# A nanobody against a Dabb family protein from Labrys

A small alanine, set in a helix among acidic side chains, lies at the center of this site on a Dabb family protein from Labrys. Leucines and an isoleucine continue along the helix, with a strand on one side and an arginine on the other. All structures and outcomes here were computed, and no measured affinity supports them.

Target sequence: MIRHCVFLQFRNDIAEETIDELLADFALMKNIVPGLSAVVAGRNDSREGLDRGFRHGFIMDFDNEAAREAYLSHPARAALAERLLPCLDSGLDGVMVADFTL

Starting nanobody: QVQLVETGGGLVQAGGSLRLSCAASGNISSFYFVGWYRQAPGKQRELVAAISRSGYTYYADSVQGRFTISRDNAKNAVYLQMNSLTPEDTAVYFCNAEERQTKSYIYLVGYWGQGTQVTVSS

Predicted starting complex, target first:
Amino acid sequence: MIRHCVFLQFRNDIAEETIDELLADFALMKNIVPGLSAVVAGRNDSREGLDRGFRHGFIMDFDNEAAREAYLSHPARAALAERLLPCLDSGLDGVMVADFTL
Amino acid sequence: QVQLVETGGGLVQAGGSLRLSCAASGNISSFYFVGWYRQAPGKQRELVAAISRSGYTYYADSVQGRFTISRDNAKNAVYLQMNSLTPEDTAVYFCNAEERQTKSYIYLVGYWGQGTQVTVSS
Repeated sequence: MIRHCVFLQFRNDIAEETIDELLADFALMKNIVPGLSAVVAGRNDSREGLDRGFRHGFIMDFDNEAAREAYLSHPARAALAERLLPCLDSGLDGVMVADFTL
Repeated sequence: QVQLVETGGGLVQAGGSLRLSCAASGNISSFYFVGWYRQAPGKQRELVAAISRSGYTYYADSVQGRFTISRDNAKNAVYLQMNSLTPEDTAVYFCNAEERQTKSYIYLVGYWGQGTQVTVSS
């Protein structure tokens, strides 16, 4: 199983409801990509003061590497990424990704 | 407890059209996802069309350009317009809706209707 963790820094002028809807649309990928078994998304509520401005994110669990590759190359994911990028502070500098094989 | 009811199924000749409706007991605008799945005998259930709360739509390749999903918040319903039907579209069609389990994060939980039969004759 691969746990794909994505952390996001949105521009300050993006409404929380808009962020919520965008994250929910990423969660829909579990219904589209075989082997994408779980998605959790939301606000980084860490109390440690170490979020580095990355106040939102999502976590995806893939059954195997083939499922992760299918997700990363999926046209629906590409369309979501195009909607996401303009909302981020400093473009791709507002994205941090960590993948763990579990 | 959310209840989903599908209507509009039936028998239609190849090349014909049907419109499926999914009505919800709750407010349809609160669902983050509403999708139409279909299952033919001996086949796995497959997602054919979906619409998100934000209005994002998805279509399976096999139905792209022939099927249209839409949401009508005033009638509290989601529709699947099916055009240019072929015998390969014969299946039980299920409505699925997903809503947020908690306010603190996004984890979506689904509800299913009982299904409606669509049969396309040659």

Numbering is sequential along each chain, with no antibody scheme. Mutations always refer to the binder, and each mutant was compared with the working design, the best up to that point.

## The helix face and its neighboring strand

V109E changed a CDR3 valine with no steady target contact. The mutant scored about level with the starting design and was set aside. The glutamate found no partner either, which probably explains the indifference.

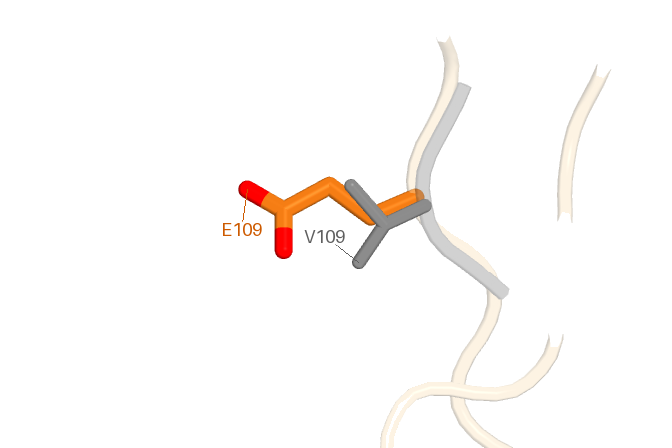
V109E, with no target residue near enough to draw; close-ups show old side chains in gray, new ones in orange and target residues in blue. These views use one predicted model apiece and draw its polar contacts as dashes; the text counts only contacts that most of the models share.

F33H+S54Y+I106L altered all three loops. Phe33 had packed on target Leu28 and Asn31, and Ser54 had hydrogen-bonded to Asp25 and Arg83. Ile106 had lain against Asp20, Leu23, Ala24 and Ala41, pairing its backbone with that of Ala41. Predicted binding was weaker. His33 bonded to Asp25 and the Ala24 backbone, Tyr54 turned toward Thr18 and Glu21, and Leu106 kept all but the Asp20 contact. The new bonds apparently failed to offset the losses, which included the salt bridge from binder Glu98 to target Lys30.

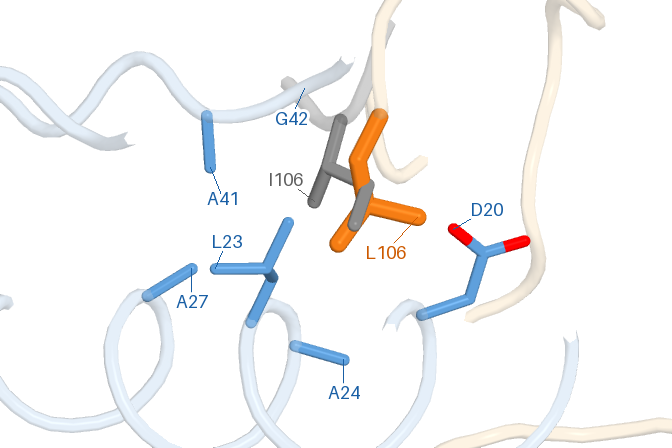
I106L beside target Asp20, Leu23, Ala24 and Ala41.

Y32F+I106W removed the hydroxyl from Tyr32, which had bonded to target Asp20 and rested on Ala24, and enlarged Ile106 between helix and strand. This mutant scored far below the working design and yielded no reliable pose. Tryptophan may have been too bulky for that space, though it was not tested alone.

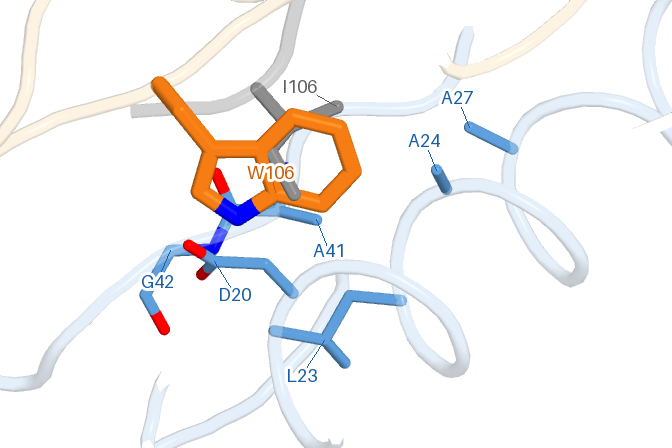
I106W with target Asp20, Leu23, Ala24 and Ala41.

S29N replaced a CDR1 serine that made no lasting contact. Predicted binding was essentially unchanged, and the mutation was not kept. The asparagine likewise stayed clear of the target.

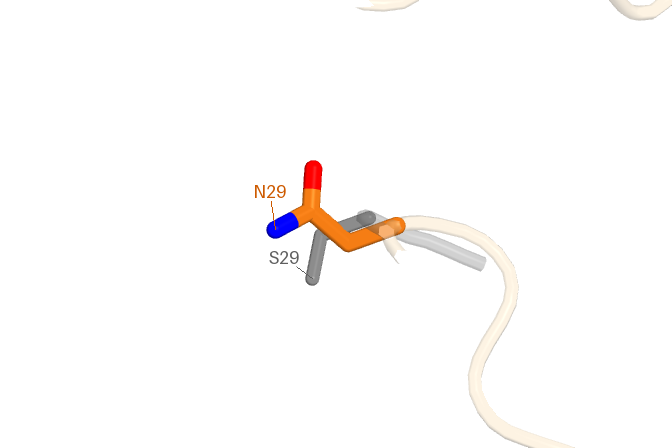
S29N, with no target residue close enough to show.

Y105L+Y107F changed two CDR3 tyrosines, the first packed on target Val40 and the second grazing Val39 and Val40. The pair was computed to be unfavorable. Leu105 only brushed Ala41 and Gly42, while Phe107 had no steady contact. Losing the aromatic cover over Val40 was a plausible cause.

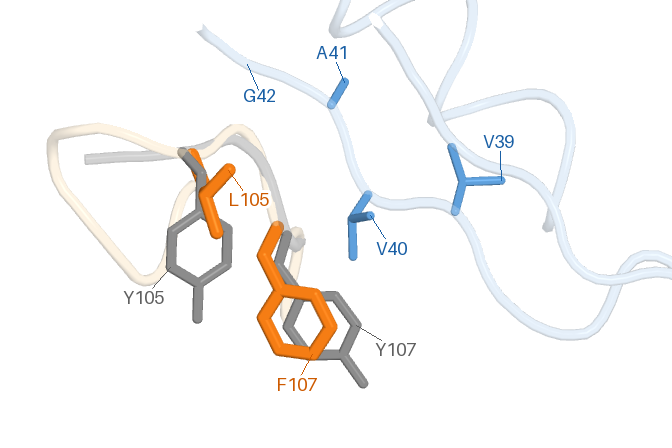
Y105L and Y107F along target Val39, Val40, Ala41 and Gly42.

## The margins of CDR1 and CDR3

V34L+E99G+Y107E+V109E involved residues with no steady contact, apart from Tyr107's light touch on target Val39 and Val40. The mutant scored above the starting design and became the working design. None of the new side chains engaged the target. Binder Tyr32, however, traded its Asp20 hydrogen bond for packing on Asp20 and Glu21, Phe33 shifted from Asn31 toward Ala24, and Arg100 lost its bridge to Asp20. The benefit may have come indirectly through loop shape, and V109E alone had made no difference.

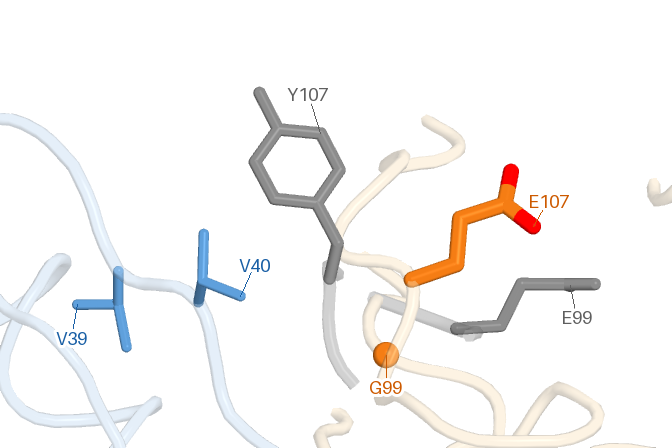
Y107E and E99G, with target Val39 and Val40.

S29N+F31Y+Y32F combined two noncontacting positions with Tyr32, now lying across target Asp20, Glu21 and Ala24. Predicted binding was stronger, and all three mutations were carried forward. Phe32 kept the same partners, Asn29 and Tyr31 had none, and binder Leu108 gained packing on Ala27. A hydroxyl that no longer bonded to the target may have been dispensable, but the contacts did not single out a cause.

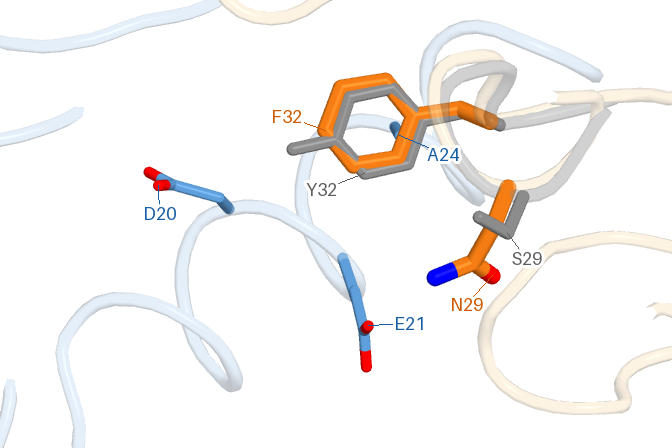
Y32F and S29N, with target Asp20, Glu21 and Ala24.

## CDR2 and the acidic side of the helix

F33Y+R53M+S54Y+Y58R replaced four contacting residues. Phe33 had covered target Ala24, Ala27 and Leu28, Arg53 had formed a salt bridge with Glu21, Ser54 had touched Glu21 and bonded to Asp25, and Tyr58 had packed on Ile32. The set was expected to reduce affinity sharply, and no dependable complex emerged. Removing a charge pair while adding polar groups at hydrophobic contacts may have been too disruptive.

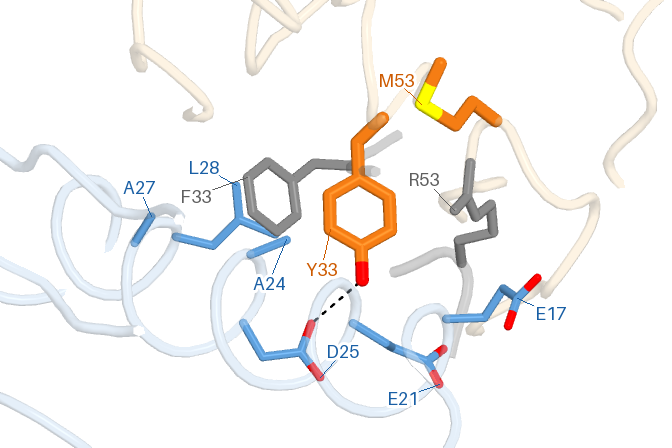
F33Y and R53M, with target Glu21, Ala24, Ala27 and Leu28.

S54A removed just the hydroxyl of Ser54, the residue that touched target Glu21 and bonded to Asp25. It was computed to be favorable and joined the working design. Ala54 only skimmed Glu21 and Arg83, but binder Tyr56 now packed on Arg83, Glu98 reached Leu28, and Phe33 moved from Ala24 and Ala27 toward Asn31. The serine's hydrogen bond may not have repaid the cost of shedding water, and a smaller side chain perhaps let the loop settle.

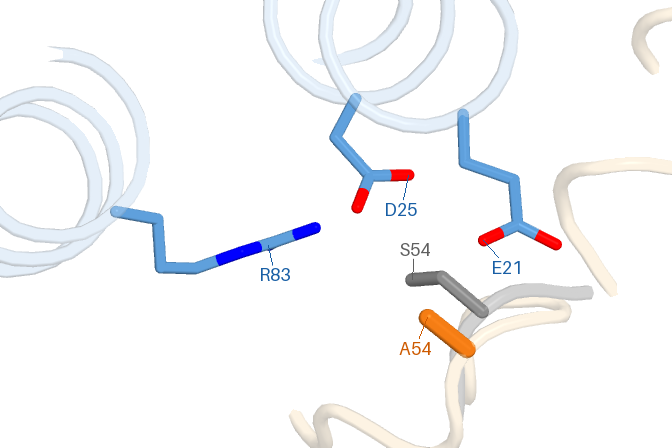
S54A near target Glu21, Asp25 and Arg83.

S52R+R53L moved the arginine one place along CDR2. Ser52 had made only glancing contact with target Asp25, whereas Arg53 had bridged to Glu17 and Glu21. Predicted binding was much weaker. Arg52 packed on Asp25 without a salt bridge, and Leu53 hardly reached Glu21. The positive charge seemed useful only where it could pair properly.

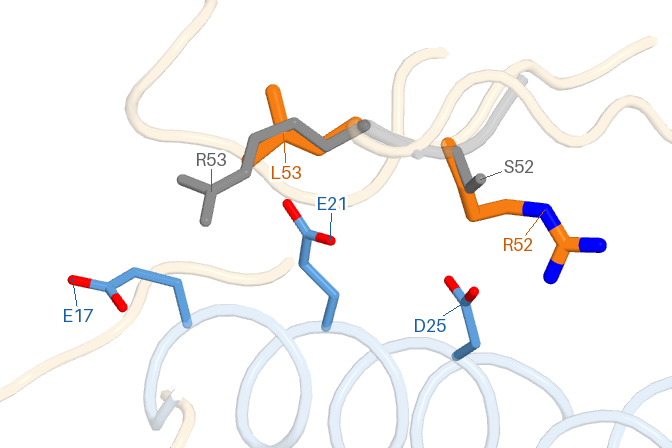
S52R and R53L facing target Glu17, Glu21 and Asp25.

## Across the center and both flanks

F32G+S52D+L108I changed the ring over target Asp20, Glu21 and Ala24, the serine near Asp25, and a leucine packed on Ala27, Leu28, Lys30 and Val39. The mutant fell far below the working design, with no credible pose. Lost aromatic packing, repulsion between aspartates and altered branching at position 108 could each have contributed.

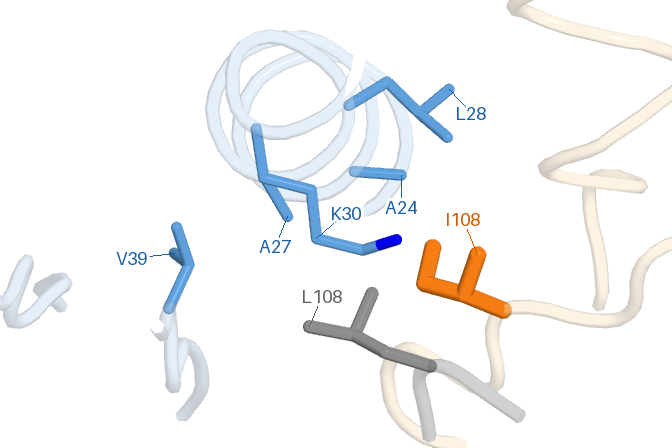
L108I among target Ala27, Leu28, Lys30 and Val39.

In S30R+Y56R+E98L+K103P, only Ser30 had lacked a partner. Tyr56 had packed on target Arg83, Glu98 had touched Leu28, bridged to Lys30 and bonded to Asn31, and Lys103 had made a backbone hydrogen bond to Arg43. The combination was computed to be strongly unfavorable. Arg30 stayed free and Pro103 kept the backbone bond. Arg56 bridged to Asp25 but sat near the like charge of Arg83, while Leu98 lost the glutamate's polar links. Those two changes were the likeliest liabilities.

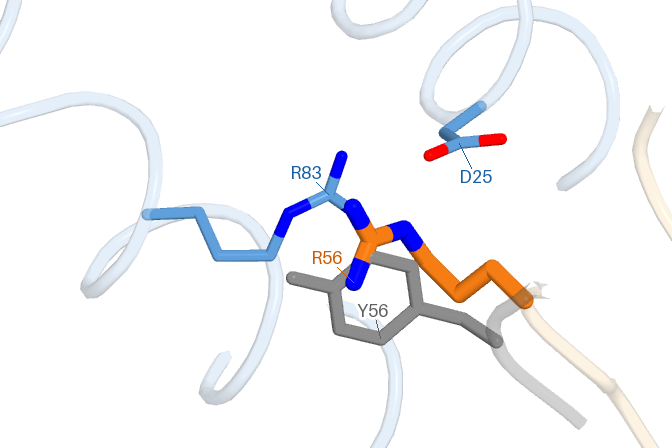
Y56R beside target Asp25 and Arg83.

Y56Q+S104T+Y105R+I106P removed the ring on target Arg83 and rewrote the stretch beside the strand. There Ser104 and Ile106 had paired backbones with Arg43 and Ala41, with Tyr105 grazing Ala41 and Gly42. Predicted binding was far weaker, and the pose could not be trusted. Proline has no backbone NH to donate, so it may have broken the pairing at Ala41.

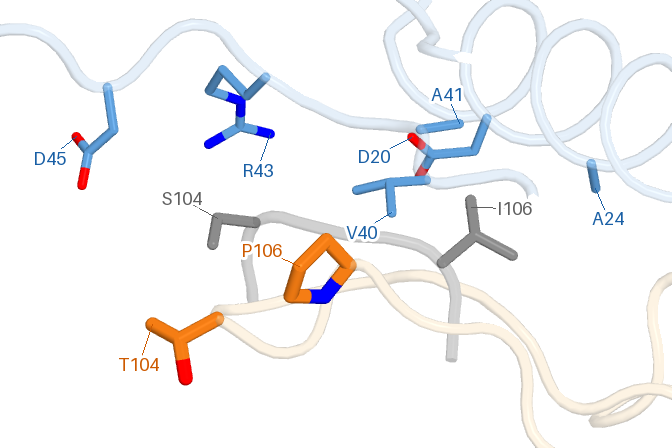
I106P and S104T, with target Ala24, Val40, Ala41 and Arg43.

F32I+Y56P+T102K replaced the rings on target Asp20, Glu21 and Ala24 and on Arg83, along with a threonine just reaching Arg43. It was expected to reduce affinity greatly. Ile32 packed on Ala24 and Leu28 instead, Pro56 scarcely met Asp25 and Arg83, and Lys102 remained marginal. Binder Ile106 and Leu108 also lost some packing, suggesting that the smaller replacements seated the binder less well.

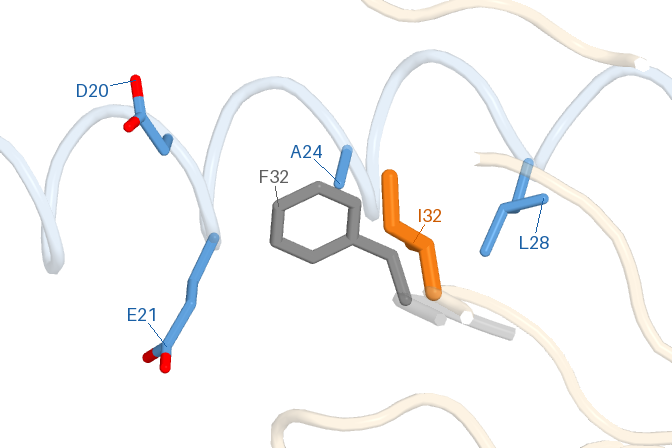
F32I with target Asp20, Glu21, Ala24 and Leu28.

F32Y+A54Y+E98W restored the hydroxyl near target Asp20, enlarged the alanine skimming Glu21 and Arg83, and replaced the glutamate serving Lys30 and Asn31. The mutant scored far below the working design and gave no convincing pose. Since Tyr32 had been accommodated earlier, crowding at positions 54 and 98 or the loss of Glu98's bonds seemed more likely causes.

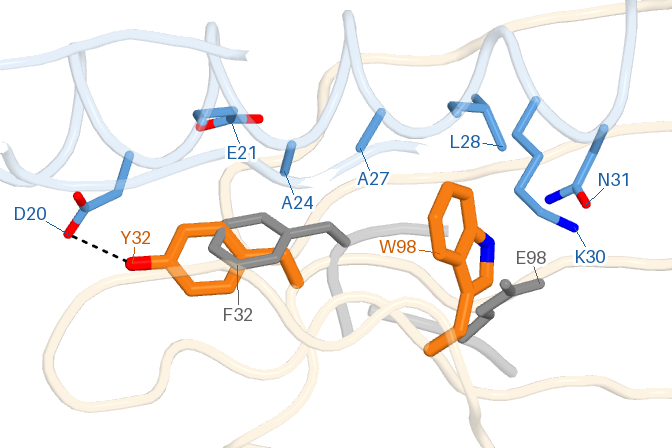
F32Y and E98W, with target Asp20, Ala24, Lys30 and Asn31.

S52A trimmed the serine that lightly touched target Asp25. Predicted binding was weaker. Ala52 made the same faint contact, while binder Phe33 shifted from Asn31 toward Ala24 and Asp25, and Ile106 exchanged packing on Ala41 for Leu23. The hydroxyl may have helped organize CDR2, though the contacts offered no clear explanation.

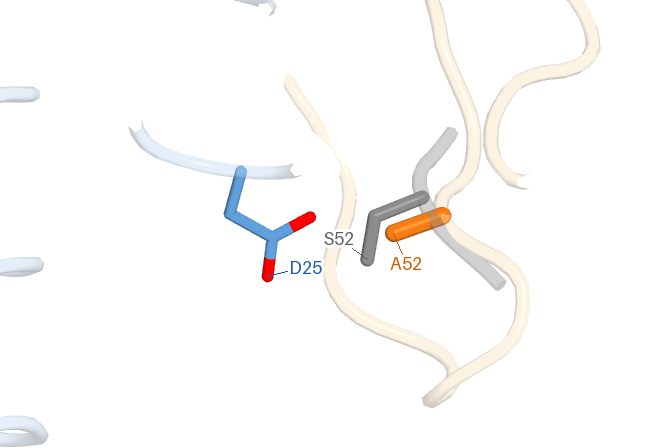
S52A next to target Asp25.

## The tip of CDR3

Q101K+K103P replaced a glutamine packed on target Asp20 and the lysine whose backbone bonded to Arg43. The pair was expected to enhance affinity and was retained. The pose shifted, leaving neither new residue in steady contact. Binder Tyr37 gained a hydrogen bond to Asn31, Phe33 left Asn31 for Ala24 and Asp25, and Phe32 lost Asp20. Proline may have stiffened the loop, and lysine may have suited the acidic surroundings, but their effects were not separated.

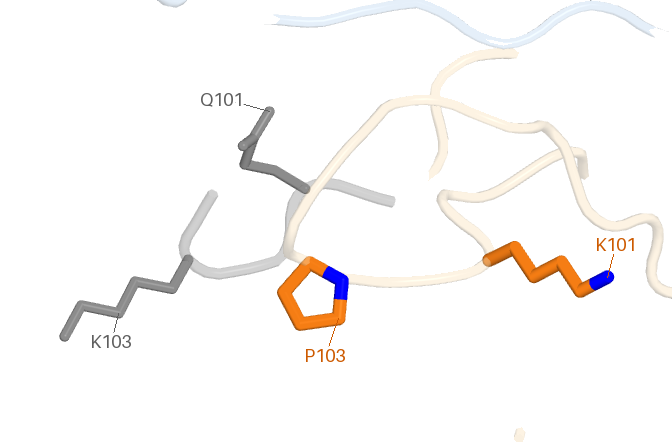
Q101K and K103P, with the old binder laid onto the new pose and no target residue near enough to draw.

## The assembled interface

That mutant was the best overall and scored far above the start, with a confidently predicted interface. It carried S29N+F31Y+Y32F+V34L+S54A+E99G+Q101K+K103P+Y107E+V109E.

Final nanobody: QVQLVETGGGLVQAGGSLRLSCAASGNINSYFFLGWYRQAPGKQRELVAAISRAGYTYYADSVQGRFTISRDNAKNAVYLQMNSLTPEDTAVYFCNAEGRKTPSYIELEGYWGQGTQVTVSS

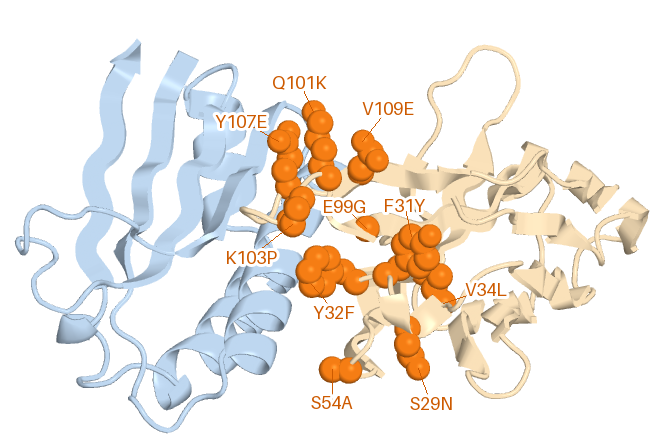
The final complex, with the target pale blue, the binder pale orange and side chains that differ from the start as orange spheres.

The predictions favored a hydrophobic center. Binder Phe32 and Phe33 covered target Ala24, with Phe33 extending to Leu28. Leu108 packed on Ala27 and Leu28, and Leu47 and Tyr58 met Ile32. Ile106 fitted between helix and strand with its backbone paired to Ala41, while Tyr105 and Glu107 lay against Val40.

Around that center, the models favored well-placed polar partners: binder Arg53 for target Glu21, Arg100 for Asp20, and Glu98 and Tyr37 for Asn31. Tyr56 packed on Arg83, and Tyr58 bonded to both Arg83 and Asp25. Single mutations supported alanine over serine at position 54, but serine over alanine at 52.

On the less certain evidence of combined mutations, the predictions argued against tryptophan or proline at 106, tyrosine at 54, losing the rings at 32, 56 or 105, removing the charges at 53 or 98, and placing a positive charge beside target Arg83.